The target was a STAS domain-containing protein from an unclassified Nocardia.

Target sequence: MQQRSHGANVVLAVEGEVDMSSAPVLNSALEQALRAHPPVLVVDMSKVEFFGSAGMSVLIAASDAQPNTLRVVPSYAVRRPIEVAALDQLLALFDTVEAALAAGGTPPIG

Starting minibinder sequence: SPKEKRKKKAIKELKKLKKKAEKSPDPKSDEFKEAFKDILLSNKDELKDPKVKKLIIEVIKLIFP

The two are predicted to dock like this:
Amino acid sequence: MQQRSHGANVVLAVEGEVDMSSAPVLNSALEQALRAHPPVLVVDMSKVEFFGSAGMSVLIAASDAQPNTLRVVPSYAVRRPIEVAALDQLLALFDTVEAALAAGGTPPIG
Amino acid sequence: SPKEKRKKKAIKELKKLKKKAEKSPDPKSDEFKEAFKDILLSNKDELKDPKVKKLIIEVIKLIFP
């Protein structure tokens, strides 16, 4: 996983498989990126080849920790299980990192 | 209150599905995924509640690979 800054924002690039063995690594990277309280954290999962329940659980927990911060750029392997589970109701999905960075703020939760 | 009643409904439905999945020989079937989706869509306004999210995570771990 590769983290880079984009102004005050953070982009976390993720590749390969997000499964039970690798999801803790993703969780730790998200926690580290969120520690700086960036206005936007983009998780670029456009090159992720497998994404299951462990990965979904990590993303939901991260979105709960800092509301209105997390934006996800999914591959098909990531998008499909999220949409099948209707978790797009909880997670902000974008087609590209550029779109995720350019989007305006979201309404406050609650 | 109506809000508290809607939250309790979402929790009850998720707990019921969780228990059914725990007893199923095939909890990763399309039937469970469809039932889960229906619960989330019918309870959209309650999904950000921390207790509801915790149950969502618990069910996801049972029914998705």

Nothing was measured in the laboratory: all structures and effects on binding are a model's predictions.

## Trial 1: K16E

The swap K16E, in helix 1 of the binder, left predicted affinity about the same. Neither lysine nor glutamate made a steady contact with the target, which probably explains why reversing the charge mattered so little. The starting design remained the parent, the best design so far and the basis for the next swap.

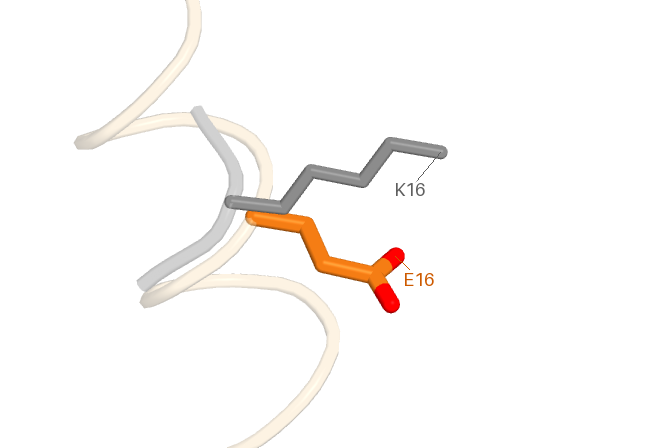
Close-up of K16E, with the old side chain in gray and the new one in orange; target residues, blue in other close-ups, are too distant to be drawn. Only one of the repeated predictions is pictured each time, with dashes for its possible hydrogen bonds; the description keeps to bonds found in a majority of the models.

## Trial 2: K61N

K61N, in helix 3, was predicted to bind about as well as the parent and was not kept. The lysine had only grazed target S53 and S57, whereas the asparagine formed a hydrogen bond to S57. Such a bond may offer little net benefit when both partners could otherwise bond to water.

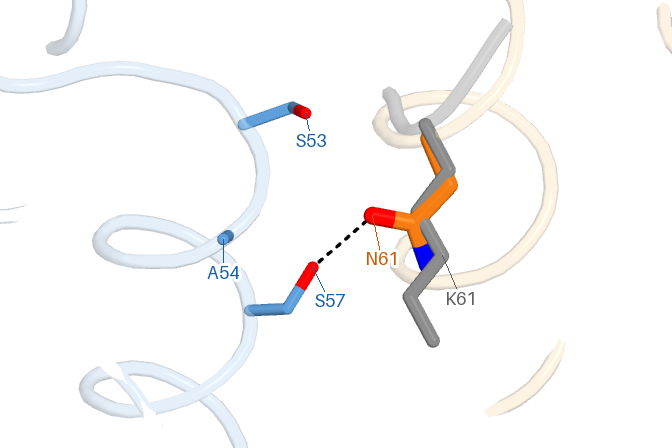
Close-up of K61N with target S53, A54 and S57.

## Trial 3: K37E

K37E, in helix 2, was predicted to weaken binding. The lysine had made only marginal contact with target E83, V84 and A86, and the glutamate variant could not be placed on the target with confidence. Repulsion between the new carboxylate and target E83 is a plausible cause.

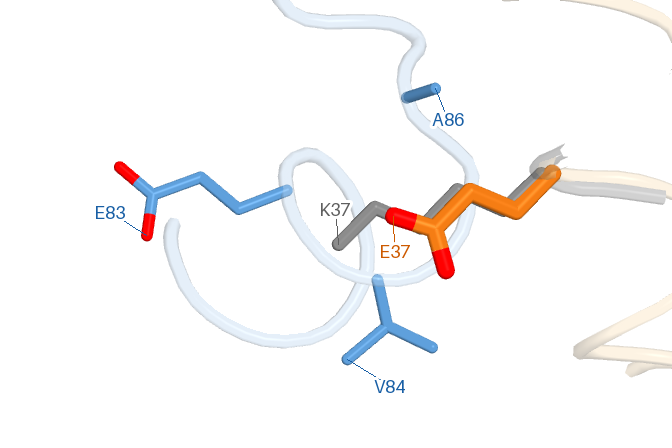
K37E shown beside target E83, V84 and A86.

## Trial 4: I60F

Predicted affinity fell with I60F, in helix 3 of the binder. The isoleucine had nestled against target S53, M56 and L87, while the variant had no reliable bound arrangement. Both side chains are hydrophobic, so the likely problem was shape, with a rigid ring too large for the space that isoleucine filled.

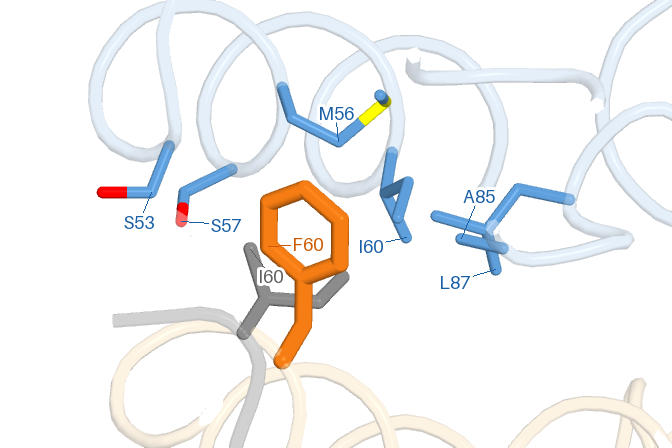
The binder's I60F swap among target S53, M56, S57, I60, A85 and L87.

## Trial 5: K33N

K33N, in helix 2, gave a predicted loss. The lysine had only brushed target V84, and with asparagine the binder's placement became uncertain. So light a contact does not explain the result, although asparagine's lower tendency to form helices may have contributed.

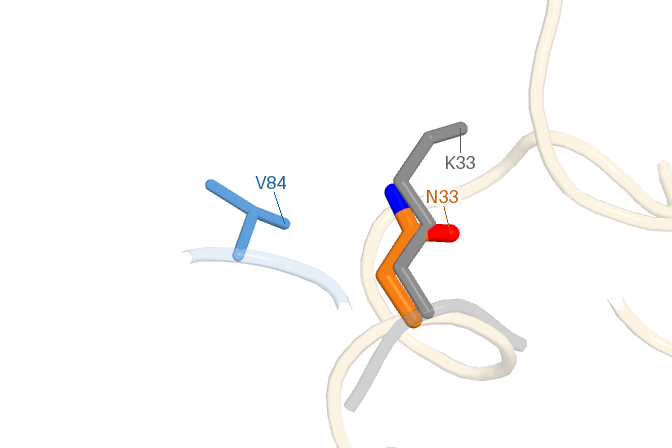
Close-up of K33N next to target V84.

## Trial 6: P65V

Swapping the binder's C-terminal residue, P65V, produced a large predicted loss. The proline had hydrogen-bonded through its backbone to target S53, including a bond between the two main chains. No dependable complex emerged with valine. Because proline's ring restricts the backbone, it may have held the end of the chain in position for this bonding.

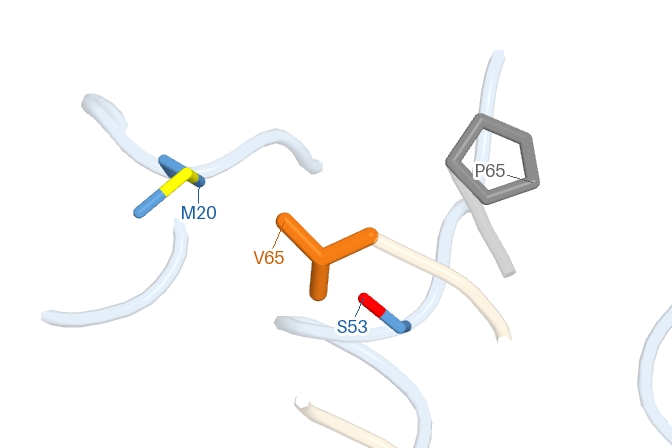
P65V shown with target M20 and S53.

## Trial 7: L47W

With L47W in helix 2, the binder was predicted to bind more weakly. The leucine had rested against target Q89 and L90, but the model could not settle on a placement for the tryptophan variant. The much larger indole probably did not fit where a compact aliphatic side chain had.

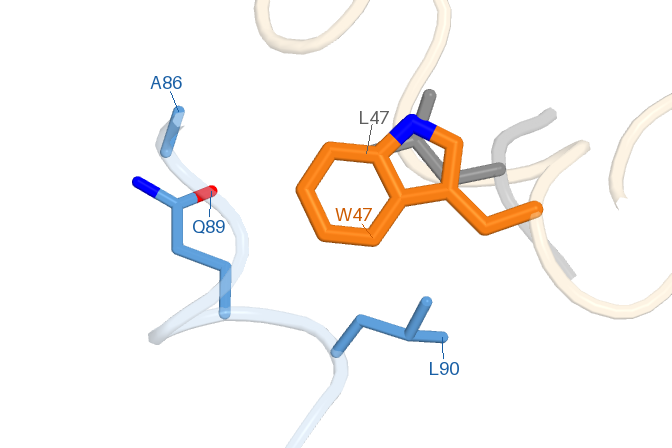
Close-up of L47W with target A86, Q89 and L90.

## Trial 8: I57L

I57L, in helix 3, made no appreciable difference to predicted binding, and the parent was retained. The isoleucine had lain against target I60, whereas the leucine met target S57. Binder F64 also lost its backbone hydrogen bond to target S53. The position appeared able to accommodate a differently branched aliphatic side chain by changing its contact partner.

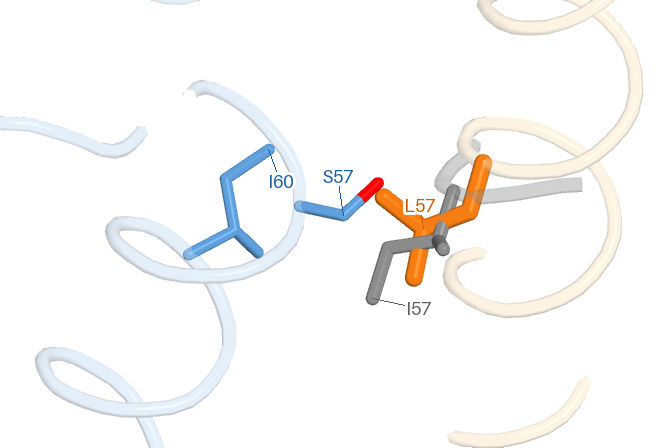
The binder's I57L swap beside target S57 and I60.

## Trial 9: F64Y

F64Y, in the binder's C-terminal loop, was predicted to bind worse. The phenylalanine had sat among target S53, M56, V84 and A85, with its backbone hydrogen-bonded to S53. The tyrosine variant lacked a well-defined binding mode. Tyrosine adds only a hydroxyl, which suggests that this largely nonpolar patch had no room or no bonding partner for it.

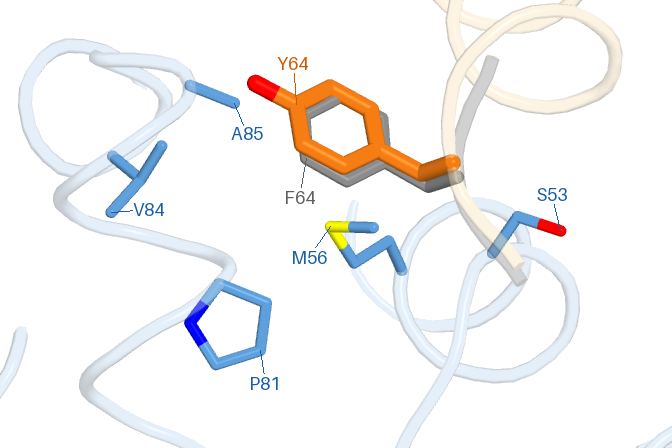
F64Y among target S53, M56, P81, V84 and A85.

## Trial 10: I57T

Predicted affinity was essentially unchanged by I57T, in helix 3, and the swap was not adopted. Like leucine, threonine contacted target S57 in place of target I60, and the backbone hydrogen bond from binder F64 to target S53 again disappeared. Threonine retains a methyl group, which may have supplied enough nonpolar surface here.

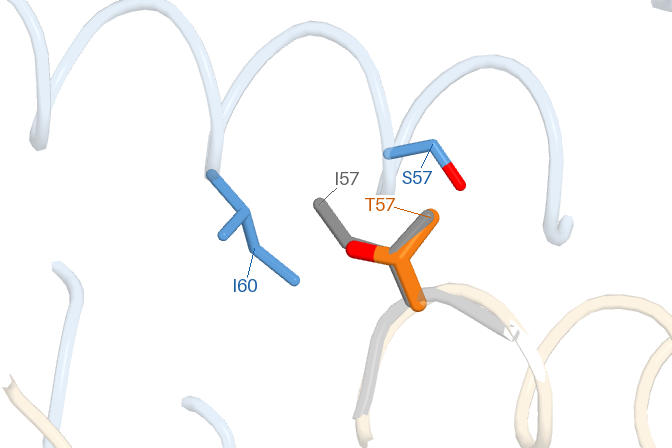
The binder's I57T swap with target S57 and I60.

## Trial 11: I56L

I56L, in helix 3, was predicted to strengthen binding, and this variant became the parent. The isoleucine had made glancing contact with target I60, L87 and L90, while the leucine only skimmed L90. Nearby, binder K53 gained a hydrogen bond to target S63. The leucine's own contacts do not account for the gain. It may have acted indirectly, since leucine favors helices more than isoleucine does and could have altered how helix 3 sat on the target.

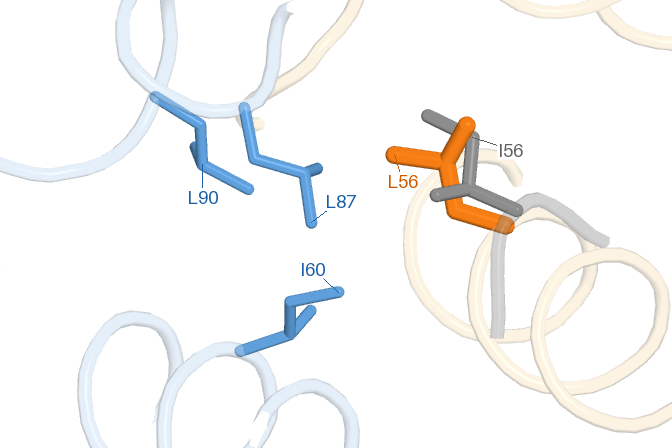
Close-up of I56L with target I60, L87 and L90.

## Trial 12: K48Y

K48Y, in the loop between helices 2 and 3, produced a large predicted gain and was carried forward with I56L. The lysine had formed a hydrogen bond to target N68. The tyrosine instead lay against target S63, D64, A65 and L90 and hydrogen-bonded to the backbone of L90.

Elsewhere, binder I57 gained contact with target A61, while binder K53 lost its hydrogen bond to target S63 and both its packing and its salt bridge with target D64. The tyrosine's interactions apparently outweighed these losses, perhaps because its ring covered a broad surface while its hydroxyl could anchor it to the target's main chain.

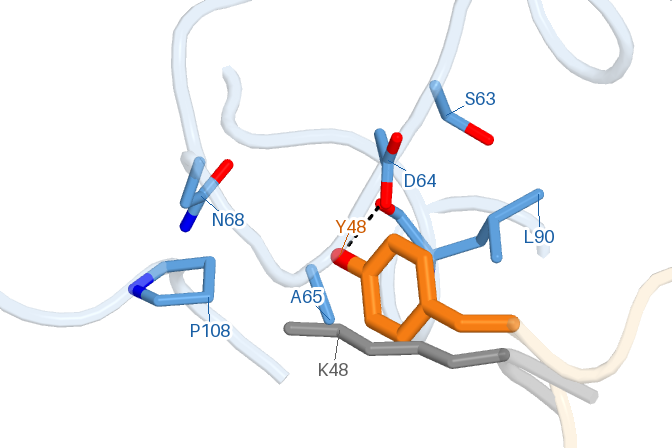
K48Y shown with target S63, D64, A65, N68, L90 and P108.

## Trial 13: K44H

Predicted affinity fell sharply with K44H, in helix 2. The lysine had leaned on target Q89, and the histidine variant could not be reliably positioned. A shorter, rigid and mostly neutral side chain may have been unable to reproduce lysine's reach, though this contact alone hardly explains the size of the loss.

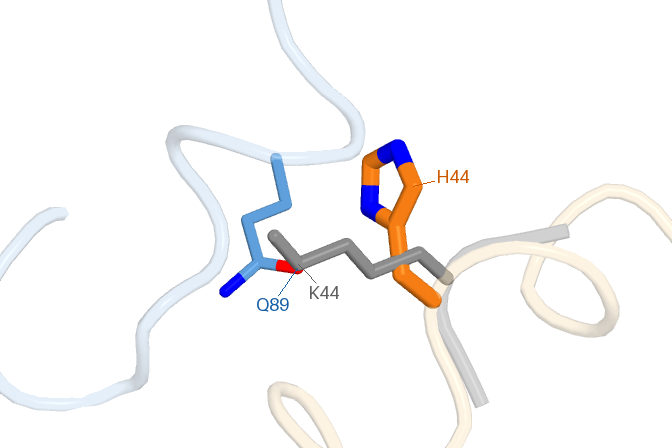
Close-up of K44H beside target Q89.

## Trial 14: I57N

I57N, in helix 3, was predicted to bind far more weakly. In this parent the isoleucine contacted target S57, I60 and A61, and with asparagine no convincing complex was found. Leucine and threonine had been tolerated, so asparagine may have been too polar, lacking any methyl group to set against this surface. Those earlier swaps were made before I56L and K48Y, however, and the position may since have become more demanding.

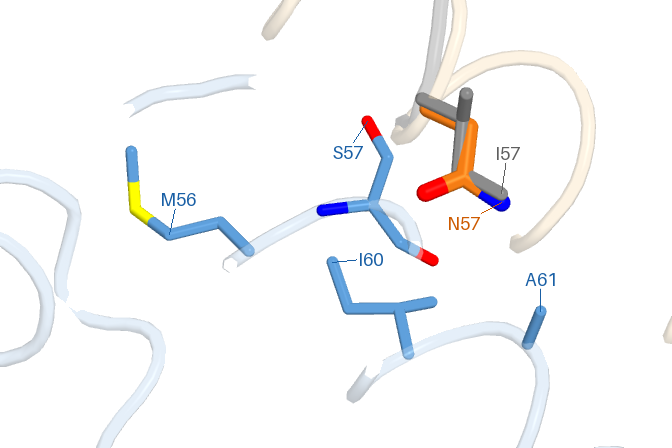
The binder's I57N swap with target M56, S57, I60 and A61.

## Trial 15: Y48A

Y48A, in the loop after helix 2, caused a large predicted loss. The tyrosine's contacts with target S63, D64, A65 and L90, and its hydrogen bond to the L90 backbone, gave way to a faint contact with D64. Binder K44 also lost touch with target Q89, as did binder I57 with target A61. Binder K53 recovered its hydrogen bond to target S63 and its packing and salt bridge with target D64, but these did not compensate. The benefit of K48Y therefore seems to have come from the tyrosine itself, and not simply from removing lysine.

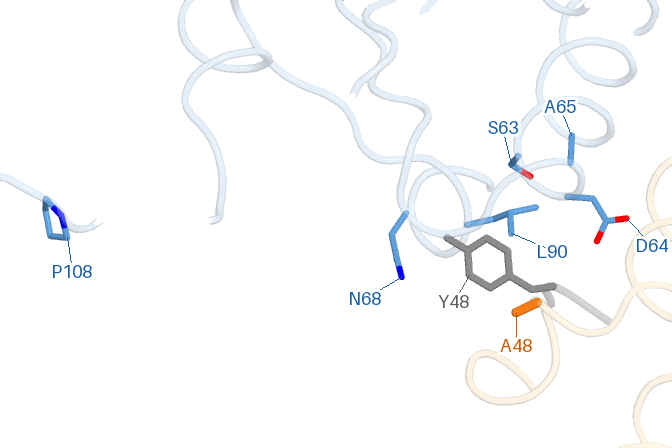
Y48A shown with target S63, D64, A65, N68, L90 and P108.

## Trial 16: F64Q

F64Q, in the C-terminal loop, was predicted to weaken binding greatly. The phenylalanine had been seated against target M56, V84 and A85, all nonpolar, and the glutamine variant's position on the target was unresolved. Together with F64Y, this suggested that the patch favors a purely hydrophobic side chain and accepts polar groups poorly.

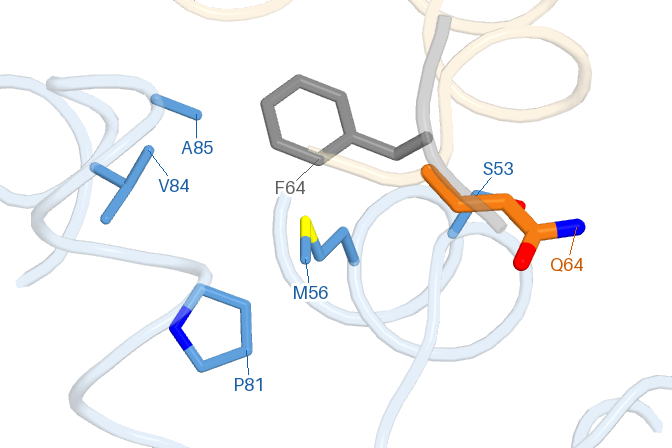
F64Q among target S53, M56, P81, V84 and A85.

## Trial 17: K37A

Predicted affinity rose with K37A, in helix 2, and the swap joined I56L and K48Y in the parent. The lysine had pressed against target A86, whereas the alanine made only light contact with target V84, A85 and A86. No new bond explained the gain. A small, helix-favoring residue may suit this nonpolar stretch better than a long, charged one. The result also implied that the loss with K37E arose from adding glutamate more than from removing the positive charge.

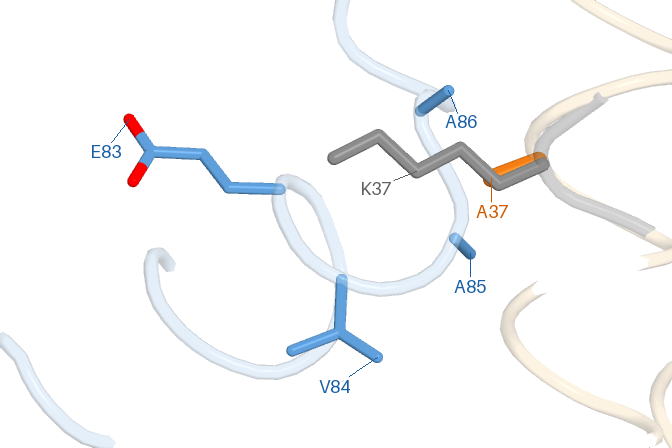
Close-up of K37A with target E83, V84, A85 and A86.

## Trial 18: Y48K

Y48K, which restored the original loop residue, was predicted to bind worse than the parent. The lysine hydrogen-bonded to target N68, replacing the tyrosine's contacts with target S63, D64, A65 and L90 and its bond to the L90 backbone. Binder K53 again regained its hydrogen bond to target S63 and its packing and salt bridge with target D64. This mostly polar arrangement still appeared less favorable than the tyrosine's, now with K37A present.

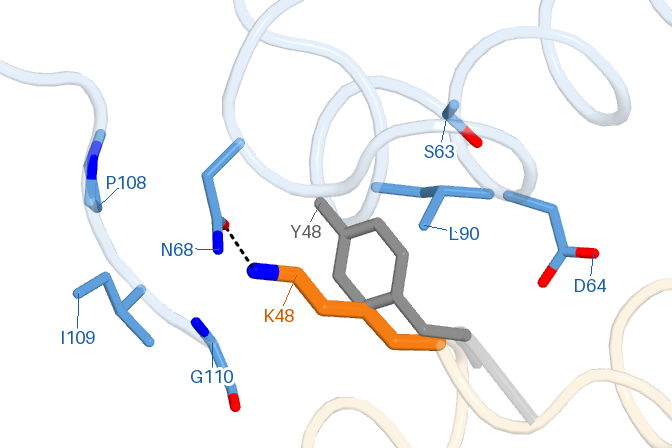
Y48K shown with target residues including S63, D64, N68 and L90.

## Trial 19: K53W

K53W, in helix 3, led to a large predicted loss and was not kept. In this parent the lysine lay along target I60 and hydrogen-bonded to the backbone of target A61 and S63. The model gave no trustworthy placement with tryptophan. A bulky indole probably could not match lysine's combination of a slender nonpolar stem and an amino group able to reach backbone carbonyls.

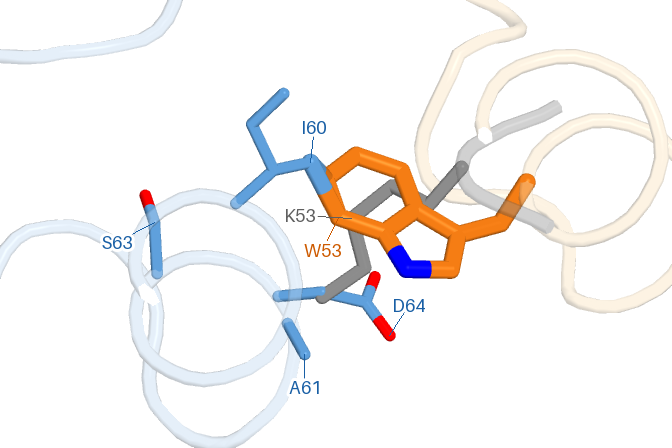
Close-up of K53W with target I60, A61, S63 and D64.

## The resulting design

The best design was K37A/K48Y/I56L, from trial 17. It was predicted to bind far more tightly than the starting design, and its interface was modelled with confidence.

Final sequence: SPKEKRKKKAIKELKKLKKKAEKSPDPKSDEFKEAFADILLSNKDELYDPKVKKLLIEVIKLIFP

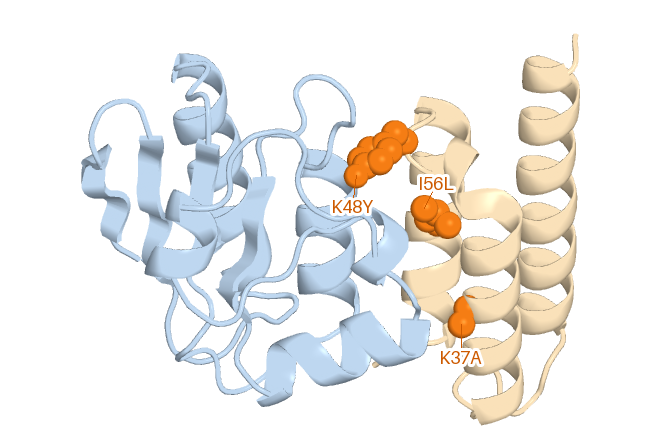
The whole final complex, with the target in pale blue, the binder in pale orange and the side chains changed by K37A/K48Y/I56L as orange spheres.

## What the predictions favor

The predictions favored a closely fitted, largely nonpolar interface, supported by hydrogen bonds to the target's backbone. Tyrosine at binder position 48 gave the largest predicted gain, covering target S63, D64, A65 and L90 and bonding to the L90 backbone. It was preferred to lysine or alanine even at the cost of a salt bridge. Binder K53 and P65 also bonded to the target's main chain, K53 at A61 and S63 and P65 at S53, and both were best left in place.

Among the binder's hydrophobic positions, the model preferred phenylalanine at 64, against target M56, P81, V84 and A85; isoleucine at 60, against target S53 and M56; and leucine at 56, against target I60 in the final complex. Binder position 57 accepted isoleucine or, in the starting design, leucine or threonine. Along helix 2, the predictions favored a small alanine at 37, leucine at 47 and lysine at 33 and 44. Binder F36, L40 and L41 together covered target A85, A86, L87 and Q89, but were never varied.

The predictions argued against bulky aromatics at binder positions 47, 53 and 60, polar groups at 64, asparagine at 33 or 57, histidine at 44, valine at 65, and an acidic residue at 37, near target E83.